# An antibody Fv against YcgZ, replacement by replacement

The starting design is an antibody Fv that sits against a mostly helical surface of YcgZ, a probable two-component-system connector protein from Escherichia coli. Every structure and every effect on binding described here is a computer prediction, not a measurement.

Target sequence: MHQNSVTLDSAGAITRYFAKANLHTQQETLGEIVTEILKDGRNLSRKSLCAKLLCRLEHATGEEEQKHYNALIGLLFE

Starting design: VH: QVQLVQSGAEVKKPGASVKVSCKASGYDVDTSLVHWVRQAPGQGLEWMGYILHDLIIIKYNEKFKGKATMTSDTSASTAYMELSSLRSDDTAVYYCARRYIFTKYLDYWGQGTTVTVSS VL: DIVMTQSPSTLSASVGDRVTITCKASQSVYKNLAWYQQKPGKAPKLLISDASTLQSGVPSRFSGSGSGTEFTLTISSLQPDDFATYFCQQYNDLPLTFGQGTKLEIK

Predicted starting complex, target first:
Amino acid sequence: MHQNSVTLDSAGAITRYFAKANLHTQQETLGEIVTEILKDGRNLSRKSLCAKLLCRLEHATGEEEQKHYNALIGLLFE
Amino acid sequence: QVQLVQSGAEVKKPGASVKVSCKASGYDVDTSLVHWVRQAPGQGLEWMGYILHDLIIIKYNEKFKGKATMTSDTSASTAYMELSSLRSDDTAVYYCARRYIFTKYLDYWGQGTTVTVSS
Amino acid sequence: DIVMTQSPSTLSASVGDRVTITCKASQSVYKNLAWYQQKPGKAPKLLISDASTLQSGVPSRFSGSGSGTEFTLTISSLQPDDFATYFCQQYNDLPLTFGQGTKLEIK
Repeated sequence: MHQNSVTLDSAGAITRYFAKANLHTQQETLGEIVTEILKDGRNLSRKSLCAKLLCRLEHATGEEEQKHYNALIGLLFE
Repeated sequence: QVQLVQSGAEVKKPGASVKVSCKASGYDVDTSLVHWVRQAPGQGLEWMGYILHDLIIIKYNEKFKGKATMTSDTSASTAYMELSSLRSDDTAVYYCARRYIFTKYLDYWGQGTTVTVSS
Repeated sequence: DIVMTQSPSTLSASVGDRVTITCKASQSVYKNLAWYQQKPGKAPKLLISDASTLQSGVPSRFSGSGSGTEFTLTISSLQPDDFATYFCQQYNDLPLTFGQGTKLEIK
């Protein structure tokens, strides 16, 4: 059983982000980030997803990687 | 037009605190970060950290953890930075600067707030 | 922390001259580099992002090049408005770090 922070509303939001991610690579990255958050013992939320994606963007080395993380961040601000 | 307007100059004694404000206009603050950068007299620029409005995602340069506290009043489109336990070497111009969330660079800067710490 | 080292520290030049300012990073920052111009008493102004992308409203006499650890800012024909201090800044890794600056002075 997951923590209280993963409520029906939070689960619904996460499900919607995965549904909007129309590329296999986007789904893989979101899955990696969700796994990292849960392994860190942190709450799964729009905030924790955004913080992880910002960190990834900040270390992006090229234009393609930057576009990849920007697309994922964009899902959180639609 | 994009604009960041900072609070006015401050003169403080050692041990005091100061809170600098940075009010944004001309853009949606929800999709932007506010970075804080200081410049000591005649010196270069030092990055202090950033805050994302709305979600309140904060990163500090380790050098300034415990010295600086960044907050946001998103409804007022205003970011704040408080400096505690001021010392003379905290004398500097403090800038806020915008980063659009989908970029990594600082495209618009506030006018700067001079903080002078003297006995 | 990534150390950004500019050269020269001070550069004297005349209107019409071509000048080049160099910025070196202590490790690769790829193309995650910006150039700023700062005039006395004013905030820095972004000139170039992503090593070579000229910002809107910046004169075309400014150009940037490089990747990895070495970068240059070039002003092809100096104008009176260009006498200022120039900073490079990396955004490949936190903390963000700036070069120490290059002061461009009238000869």

Binder residues are marked HC for the heavy chain or LC for the light chain, and unmarked residues belong to the target. Numbering runs sequentially along each chain and follows no antibody scheme.

In CDR-H2, HC L55 and HC I57 cover the helix from R46 to L54, while HC D54 forms a salt bridge with R46. In CDR-H3, HC I101 rests against L54, I73 and F77, and HC F102 lies over N70, I73 and G74. HC Y50, HC R99 and HC K104 gather around E58, and the light chain meets H59, A60 and T61.

Each variant is made from the best design so far, called the parent, and compared with it.

## The hydrophobic patch around F77

What happens when HC T31I in CDR-H1 is combined with HC L52W in CDR-H2? Predicted binding is far weaker, and the parent stays. In the parent, HC T31 leans on F77 and HC L52 grazes C50, L54 and F77. The variant has no reliable pose, so its contacts cannot be read. Tryptophan may be too large for the space, but the effects of the two replacements cannot be separated.

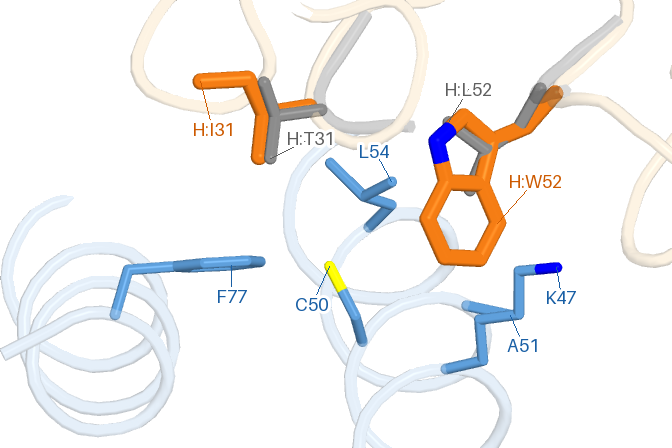
HC L52W and HC T31I near C50, L54 and F77, with the old binder laid onto the new pose, old side chains in gray, new ones in orange and target residues in blue. In every panel, a dashed line is a polar contact in that particular model; the text follows the consensus of the predictions, so the two can differ.

How does HC I101Y in CDR-H3 fare? It is strongly disfavored by the calculation. Isoleucine fits against the nonpolar side chains of L54, I73 and F77, whereas the tyrosine variant cannot be placed with confidence. A plausible reading is that this patch has little room for a long aromatic side chain with a polar tip.

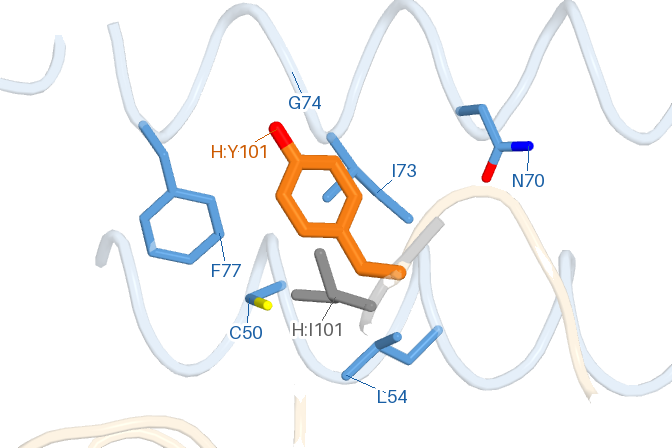
HC I101Y with target residues L54, I73 and F77.

## CDR-H2 beside R46 and K47

What does HC D54S do? It is predicted to boost binding, and the variant becomes the parent. The aspartate's salt bridge with R46 goes, and the serine only brushes F77, so the contacts alone do not explain the gain. One possibility is that drawing a charged group partly out of water beside a hydrophobic patch costs more than the salt bridge returns.

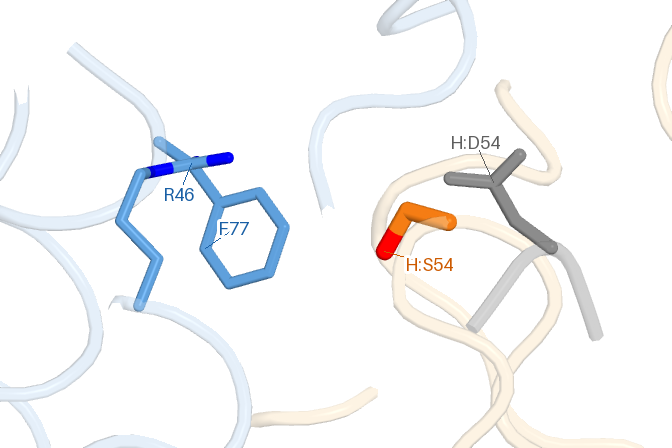
HC D54S beside R46 and F77.

Does HC I56D, further along the loop, make a difference? Predicted affinity is about the same, so the parent is kept. Isoleucine and aspartate both hydrogen-bond to K47 through their backbone, which may be why the side chain matters little. Nearby, HC L55 gains a contact with F77, to no evident benefit.

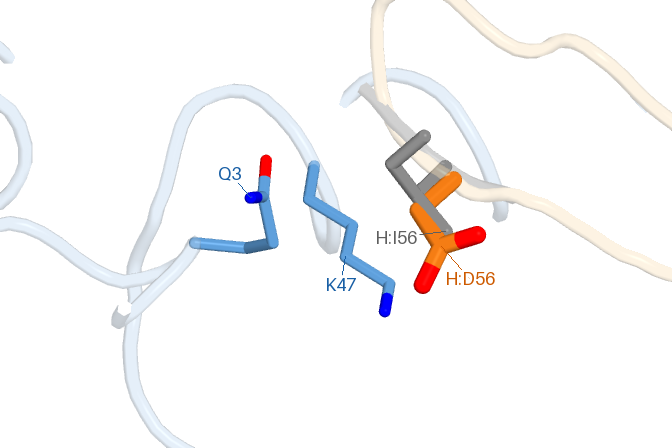
HC I56D with target residues Q3 and K47.

What if HC I56D comes together with HC H53P? This variant is predicted to bind slightly more tightly, and both replacements are carried forward. Neither histidine nor proline at HC 53 holds a steady contact with the target. HC D56 keeps the backbone bond to K47, while HC K104 loses its bond to the backbone of E58. Since HC I56D alone is neutral, the small gain points to the proline or to the pairing. Proline restricts the backbone and may steady the loop in a suitable shape.

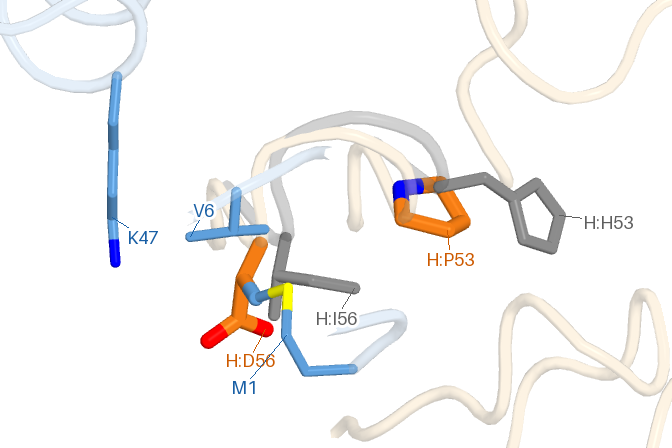
HC I56D and HC H53P with target residues M1, V6 and K47.

## CDR-H3 and its neighboring loops

What follows from pairing HC S54D with HC F102L? Predicted affinity decreases sharply. The aspartate restores the salt bridge with R46. HC F102 had covered N70, I73 and G74 and bonded to N70 through its backbone, but leucine keeps only the contact with G74. The pose shifts, rearranging contacts around K47 and E58. Aspartate has already ranked below serine at HC 54, and the loss of the broad, flat ring probably adds to that cost.

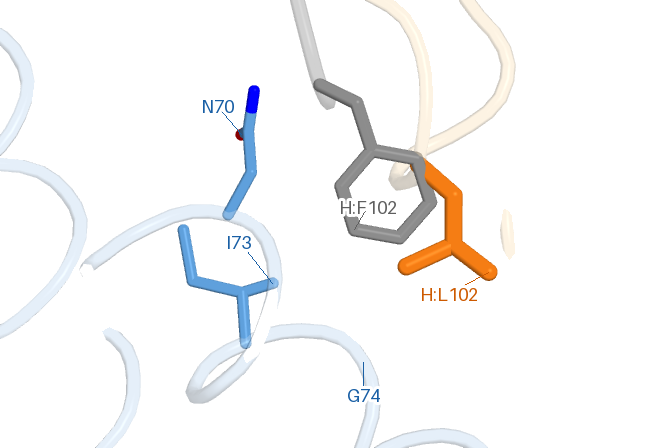
HC F102L beside N70, I73 and G74.

How does the design respond to HC K104R with LC D93Q in CDR-L3? Predicted binding hardly changes, and the parent stays. Like lysine, arginine lies along L57 and E58 and donates hydrogen bonds to the target backbone, now at L57 and E58 instead of L57 and A60. It also touches and bonds to Q66. LC Q93 rests against H59 without the hydrogen bond that aspartate made. The replacements may each be neutral, or they may offset each other.

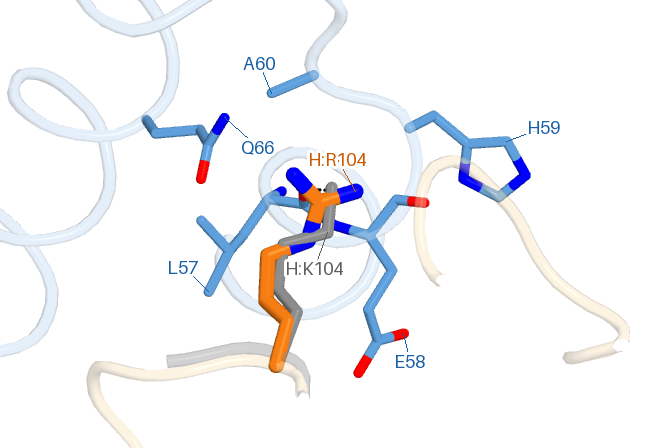
HC K104R with L57, E58, A60 and Q66.

And HC K104T with LC N92T? The calculation strongly disfavors this pair. The short threonine at HC 104 gives up lysine's contacts with L57, E58 and A60 and only skims N70. LC N92 had lightly touched the stretch from E58 to T61, whereas LC T92 makes a backbone hydrogen bond to Q66. The pose shifts, and HC R99 loses its salt bridge with E58. The cost may come from this wider rearrangement, which cannot be assigned to either replacement alone.

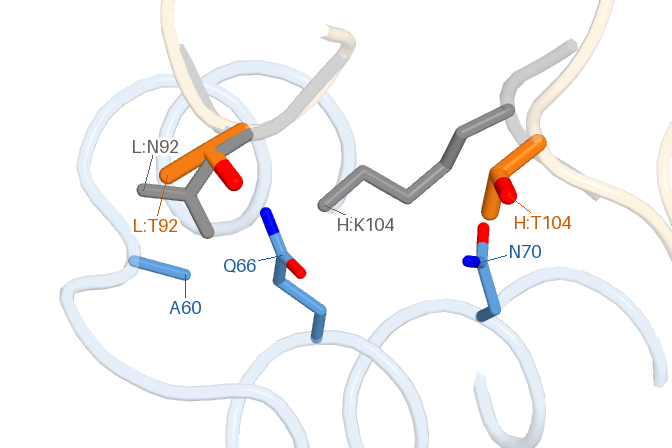
HC K104T and LC N92T near A60, Q66 and N70, with the old binder laid onto the new pose.

## Around F77 and E58

What is the effect of HC S54M in CDR-H2? Predicted affinity holds level, and serine stays. Methionine reaches far enough to settle against F77, which serine scarcely meets, but HC T31 loses its own contact with that ring. One contact seems to substitute for another, and small additions at E58 and H59 do not tip the balance.

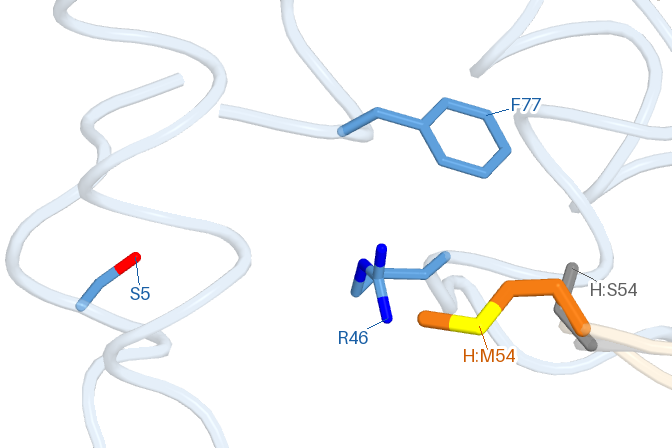
HC S54M with target residues S5, R46 and F77.

What about HC K59M, at the far end of the same CDR? It is predicted to diminish binding. In the parent, HC K59 forms a salt bridge with E58, while the uncharged methionine finds no steady partner. HC Y50 also loses its hydrogen bond to E58, HC K104 its packing against E58, and HC I101 its contact with L54. New contacts toward T61, G62 and Q66 apparently do not make up for this broader loosening.

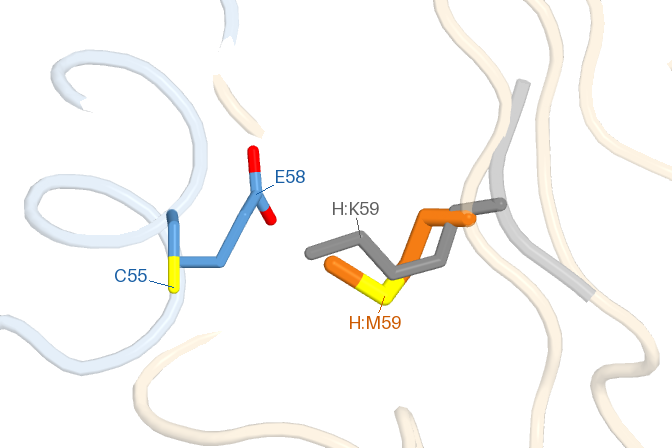
HC K59M beside C55 and E58.

How does LC L94H in CDR-L3 compare with the parent? Predicted affinity increases slightly, and this variant becomes the parent. Leucine only just reaches E58, whereas histidine lies against it. A polar ring is plausibly a better neighbor for a carboxylate than a purely hydrocarbon side chain, although no new hydrogen bond appears.

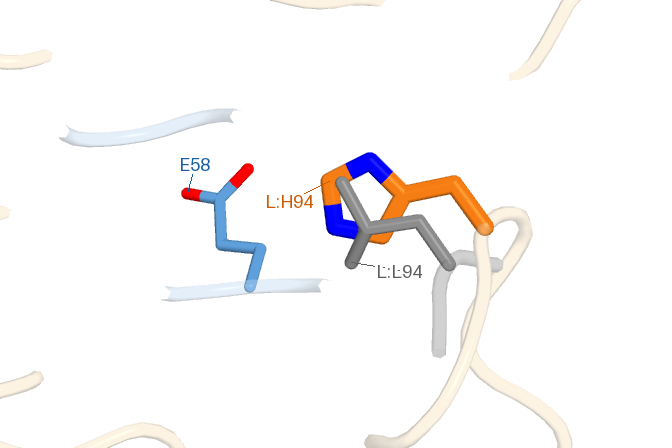
LC L94H beside E58.

Does HC S54V change the picture? Predicted binding is essentially unchanged, and serine is kept. Valine behaves as methionine did, making firmer contact with F77 while HC T31 loses its own. Serine, methionine and valine thus perform alike here, which suggests that the earlier gain at HC 54 comes from removing aspartate more than from anything particular to serine.

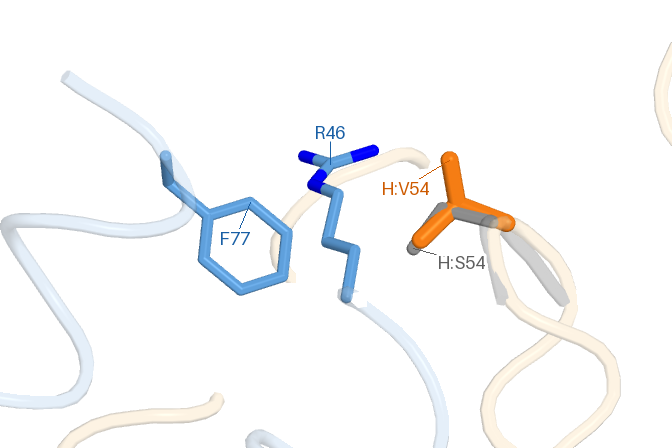
HC S54V beside R46 and F77.

What comes of HC L52Y together with HC F102H? The variant is predicted to bind more weakly. Tyrosine makes fuller contact with C50 than leucine did. Histidine keeps the backbone bond to N70, adds a side-chain bond to it and still meets I73, but no longer covers G74. Elsewhere, HC T31 leaves F77, the salt bridge from HC K59 breaks, and LC H94 no longer rests on E58. The added hydrogen bond does not seem to repay these losses, though either replacement could be responsible.

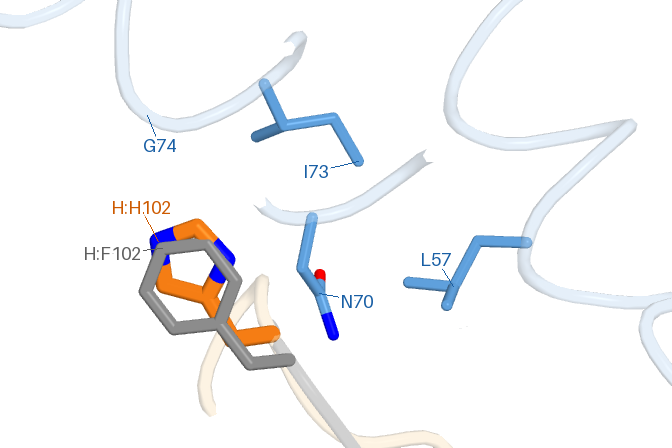
HC F102H with L57, N70, I73 and G74.

What does HC K104Y do on its own? Predicted binding is much weaker. Tyrosine lies against L57 and Q66, but lacks lysine's hydrogen bonds to the backbone of L57 and A60 and its contact with E58. HC K59 loses its salt bridge and HC R99 its packing against E58, although the light chain gains bonds to E58 and Q66. The rigid, bulky ring probably disturbs the group of side chains around the glutamate.

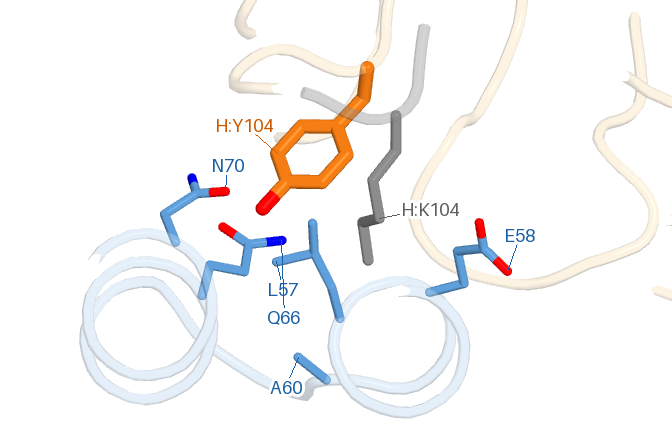
HC K104Y with L57, E58, A60 and Q66.

How does HC T31Q in CDR-H1 fare? The calculation neither favors nor disfavors it, so threonine stays. Glutamine leans on F77 just as threonine does, and the other contacts hold. This position appears to accept polar side chains of different lengths.

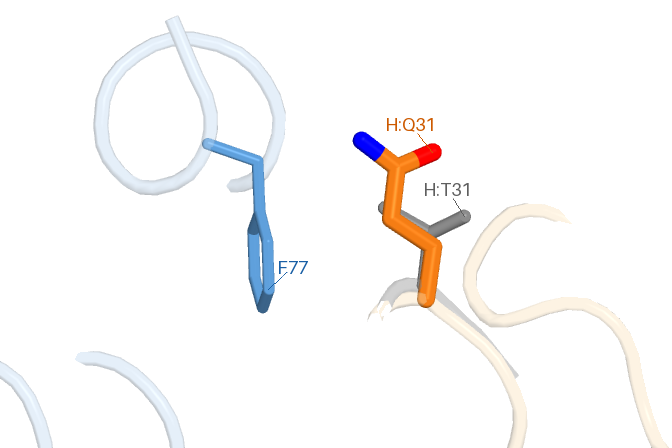
HC T31Q beside F77.

## Where both chains meet L57 to T61

What happens with HC K104V and LC Y91H? Predicted affinity stays about where it was, and the parent is kept. Valine remains against L57 and E58 but cannot make lysine's hydrogen bonds. LC H91, like the tyrosine before it, only grazes E58. LC H94 now hydrogen-bonds to E58 instead of resting on it, and HC I57 loses contact with L54. Lysine's bonds to the target backbone therefore seem dispensable, at least in this combination.

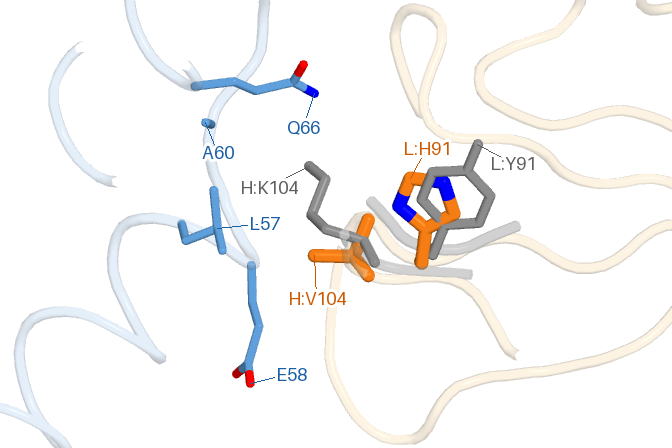
HC K104V and LC Y91H with L57, E58, A60 and Q66.

What if HC K104R is paired with LC N32V in CDR-L1? The variant is predicted to bind about as tightly as the parent and is not carried forward. Arginine bonds to the backbone of L57, E58 and A60, as well as to Q66. Valine loses asparagine's hydrogen bond to the A60 backbone and keeps only a faint contact there. HC L55 gains contact with F77, and HC K59 loses its salt bridge. Gains and losses may roughly cancel.

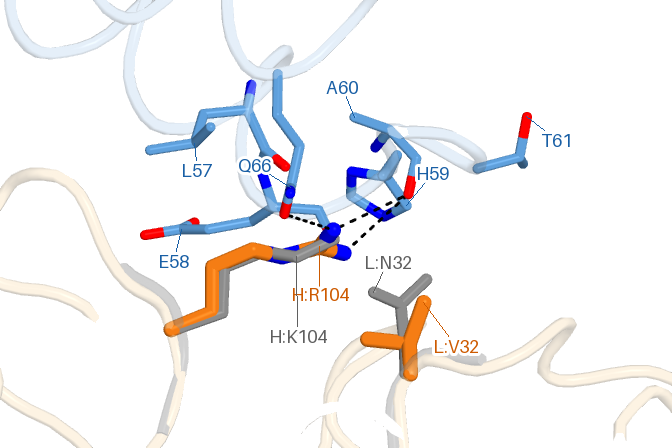
HC K104R and LC N32V with the stretch from L57 to T61 and with Q66.

And HC K104L with LC N32L? Predicted affinity decreases. HC L104 stays against L57 and E58, while LC L32 merely skims A60, T61 and Q66. Neither side chain can hydrogen-bond to the target backbone. Again HC L55 gains contact with F77 and HC K59 loses its salt bridge. The two preceding variants each keep bonds to the backbone from one of these positions, so losing them from both may be the cost, though leucine's shape could also matter.

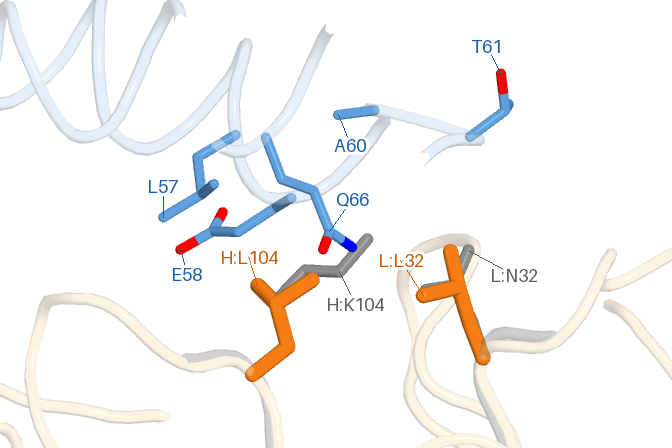
HC K104L and LC N32L with L57, E58, A60, T61 and Q66.

What results from HC Y50H in CDR-H2 with LC N92Q? Predicted binding is about the same, and the parent stays. Histidine hardly reaches E58, which tyrosine both touched and hydrogen-bonded, and HC K59 loses its salt bridge. Glutamine, longer than asparagine, turns a glancing contact into a hydrogen bond to the backbone of H59. That bond may compensate, but neither replacement is tested alone.

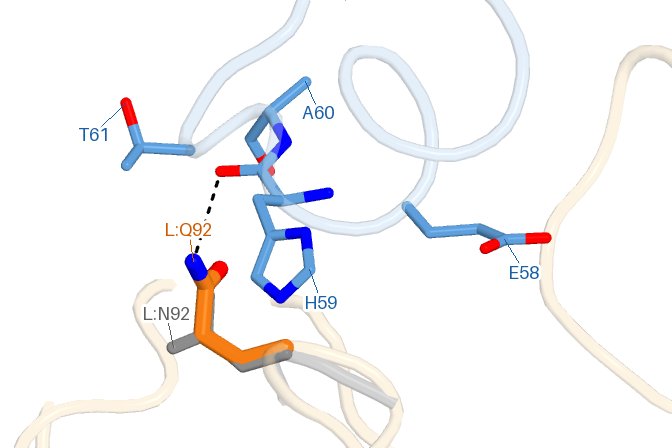
LC N92Q with E58, H59, A60 and T61.

## The whole interface

The best design carries HC H53P, HC D54S, HC I56D and LC L94H. Its predicted binding is far stronger than that of the starting design, and its interface is modelled with confidence.

Final design: VH: QVQLVQSGAEVKKPGASVKVSCKASGYDVDTSLVHWVRQAPGQGLEWMGYILPSLDIIKYNEKFKGKATMTSDTSASTAYMELSSLRSDDTAVYYCARRYIFTKYLDYWGQGTTVTVSS VL: DIVMTQSPSTLSASVGDRVTITCKASQSVYKNLAWYQQKPGKAPKLLISDASTLQSGVPSRFSGSGSGTEFTLTISSLQPDDFATYFCQQYNDHPLTFGQGTKLEIK

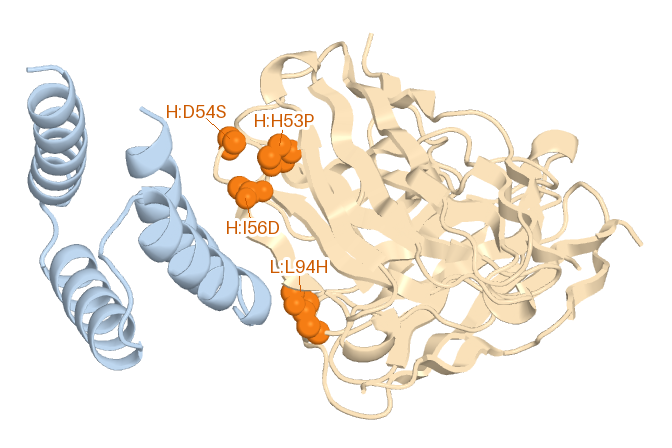
The final complex, with the target in pale blue, the binder in pale orange and the side chains that differ from the start as orange spheres.

## What YcgZ wants from a binder

The predictions favor well-fitted nonpolar side chains on the target's helices: HC L55 and HC I57 around C50, isoleucine at HC 101 against L54, I73 and F77, and phenylalanine at HC 102 over N70, I73 and G74. Tyrosine at HC 101 is strongly disfavored. Variants with an aromatic residue at HC 52 or a smaller residue at HC 102 also rank lower, though always with a second replacement present.

Around E58, the predictions favor positive and polar partners: HC R99, HC K59, HC Y50 and, by a small margin, histidine at LC 94. Methionine at HC 59 is disfavored, even though some variants lose that lysine's salt bridge at no net cost. HC 104 suits lysine or arginine and tolerates valine in one pairing. The results argue against tyrosine there, against threonine combined with LC N92T, and against removing the hydrogen-bond donors at HC 104 and LC 32 together.

Elsewhere, the predictions favor an uncharged residue over aspartate at HC 54, despite the salt bridge available with R46, and slightly favor proline at HC 53 alongside aspartate at HC 56. HC 31 accepts threonine or glutamine, and added hydrophobic contact with F77 from HC 54 brings no predicted gain.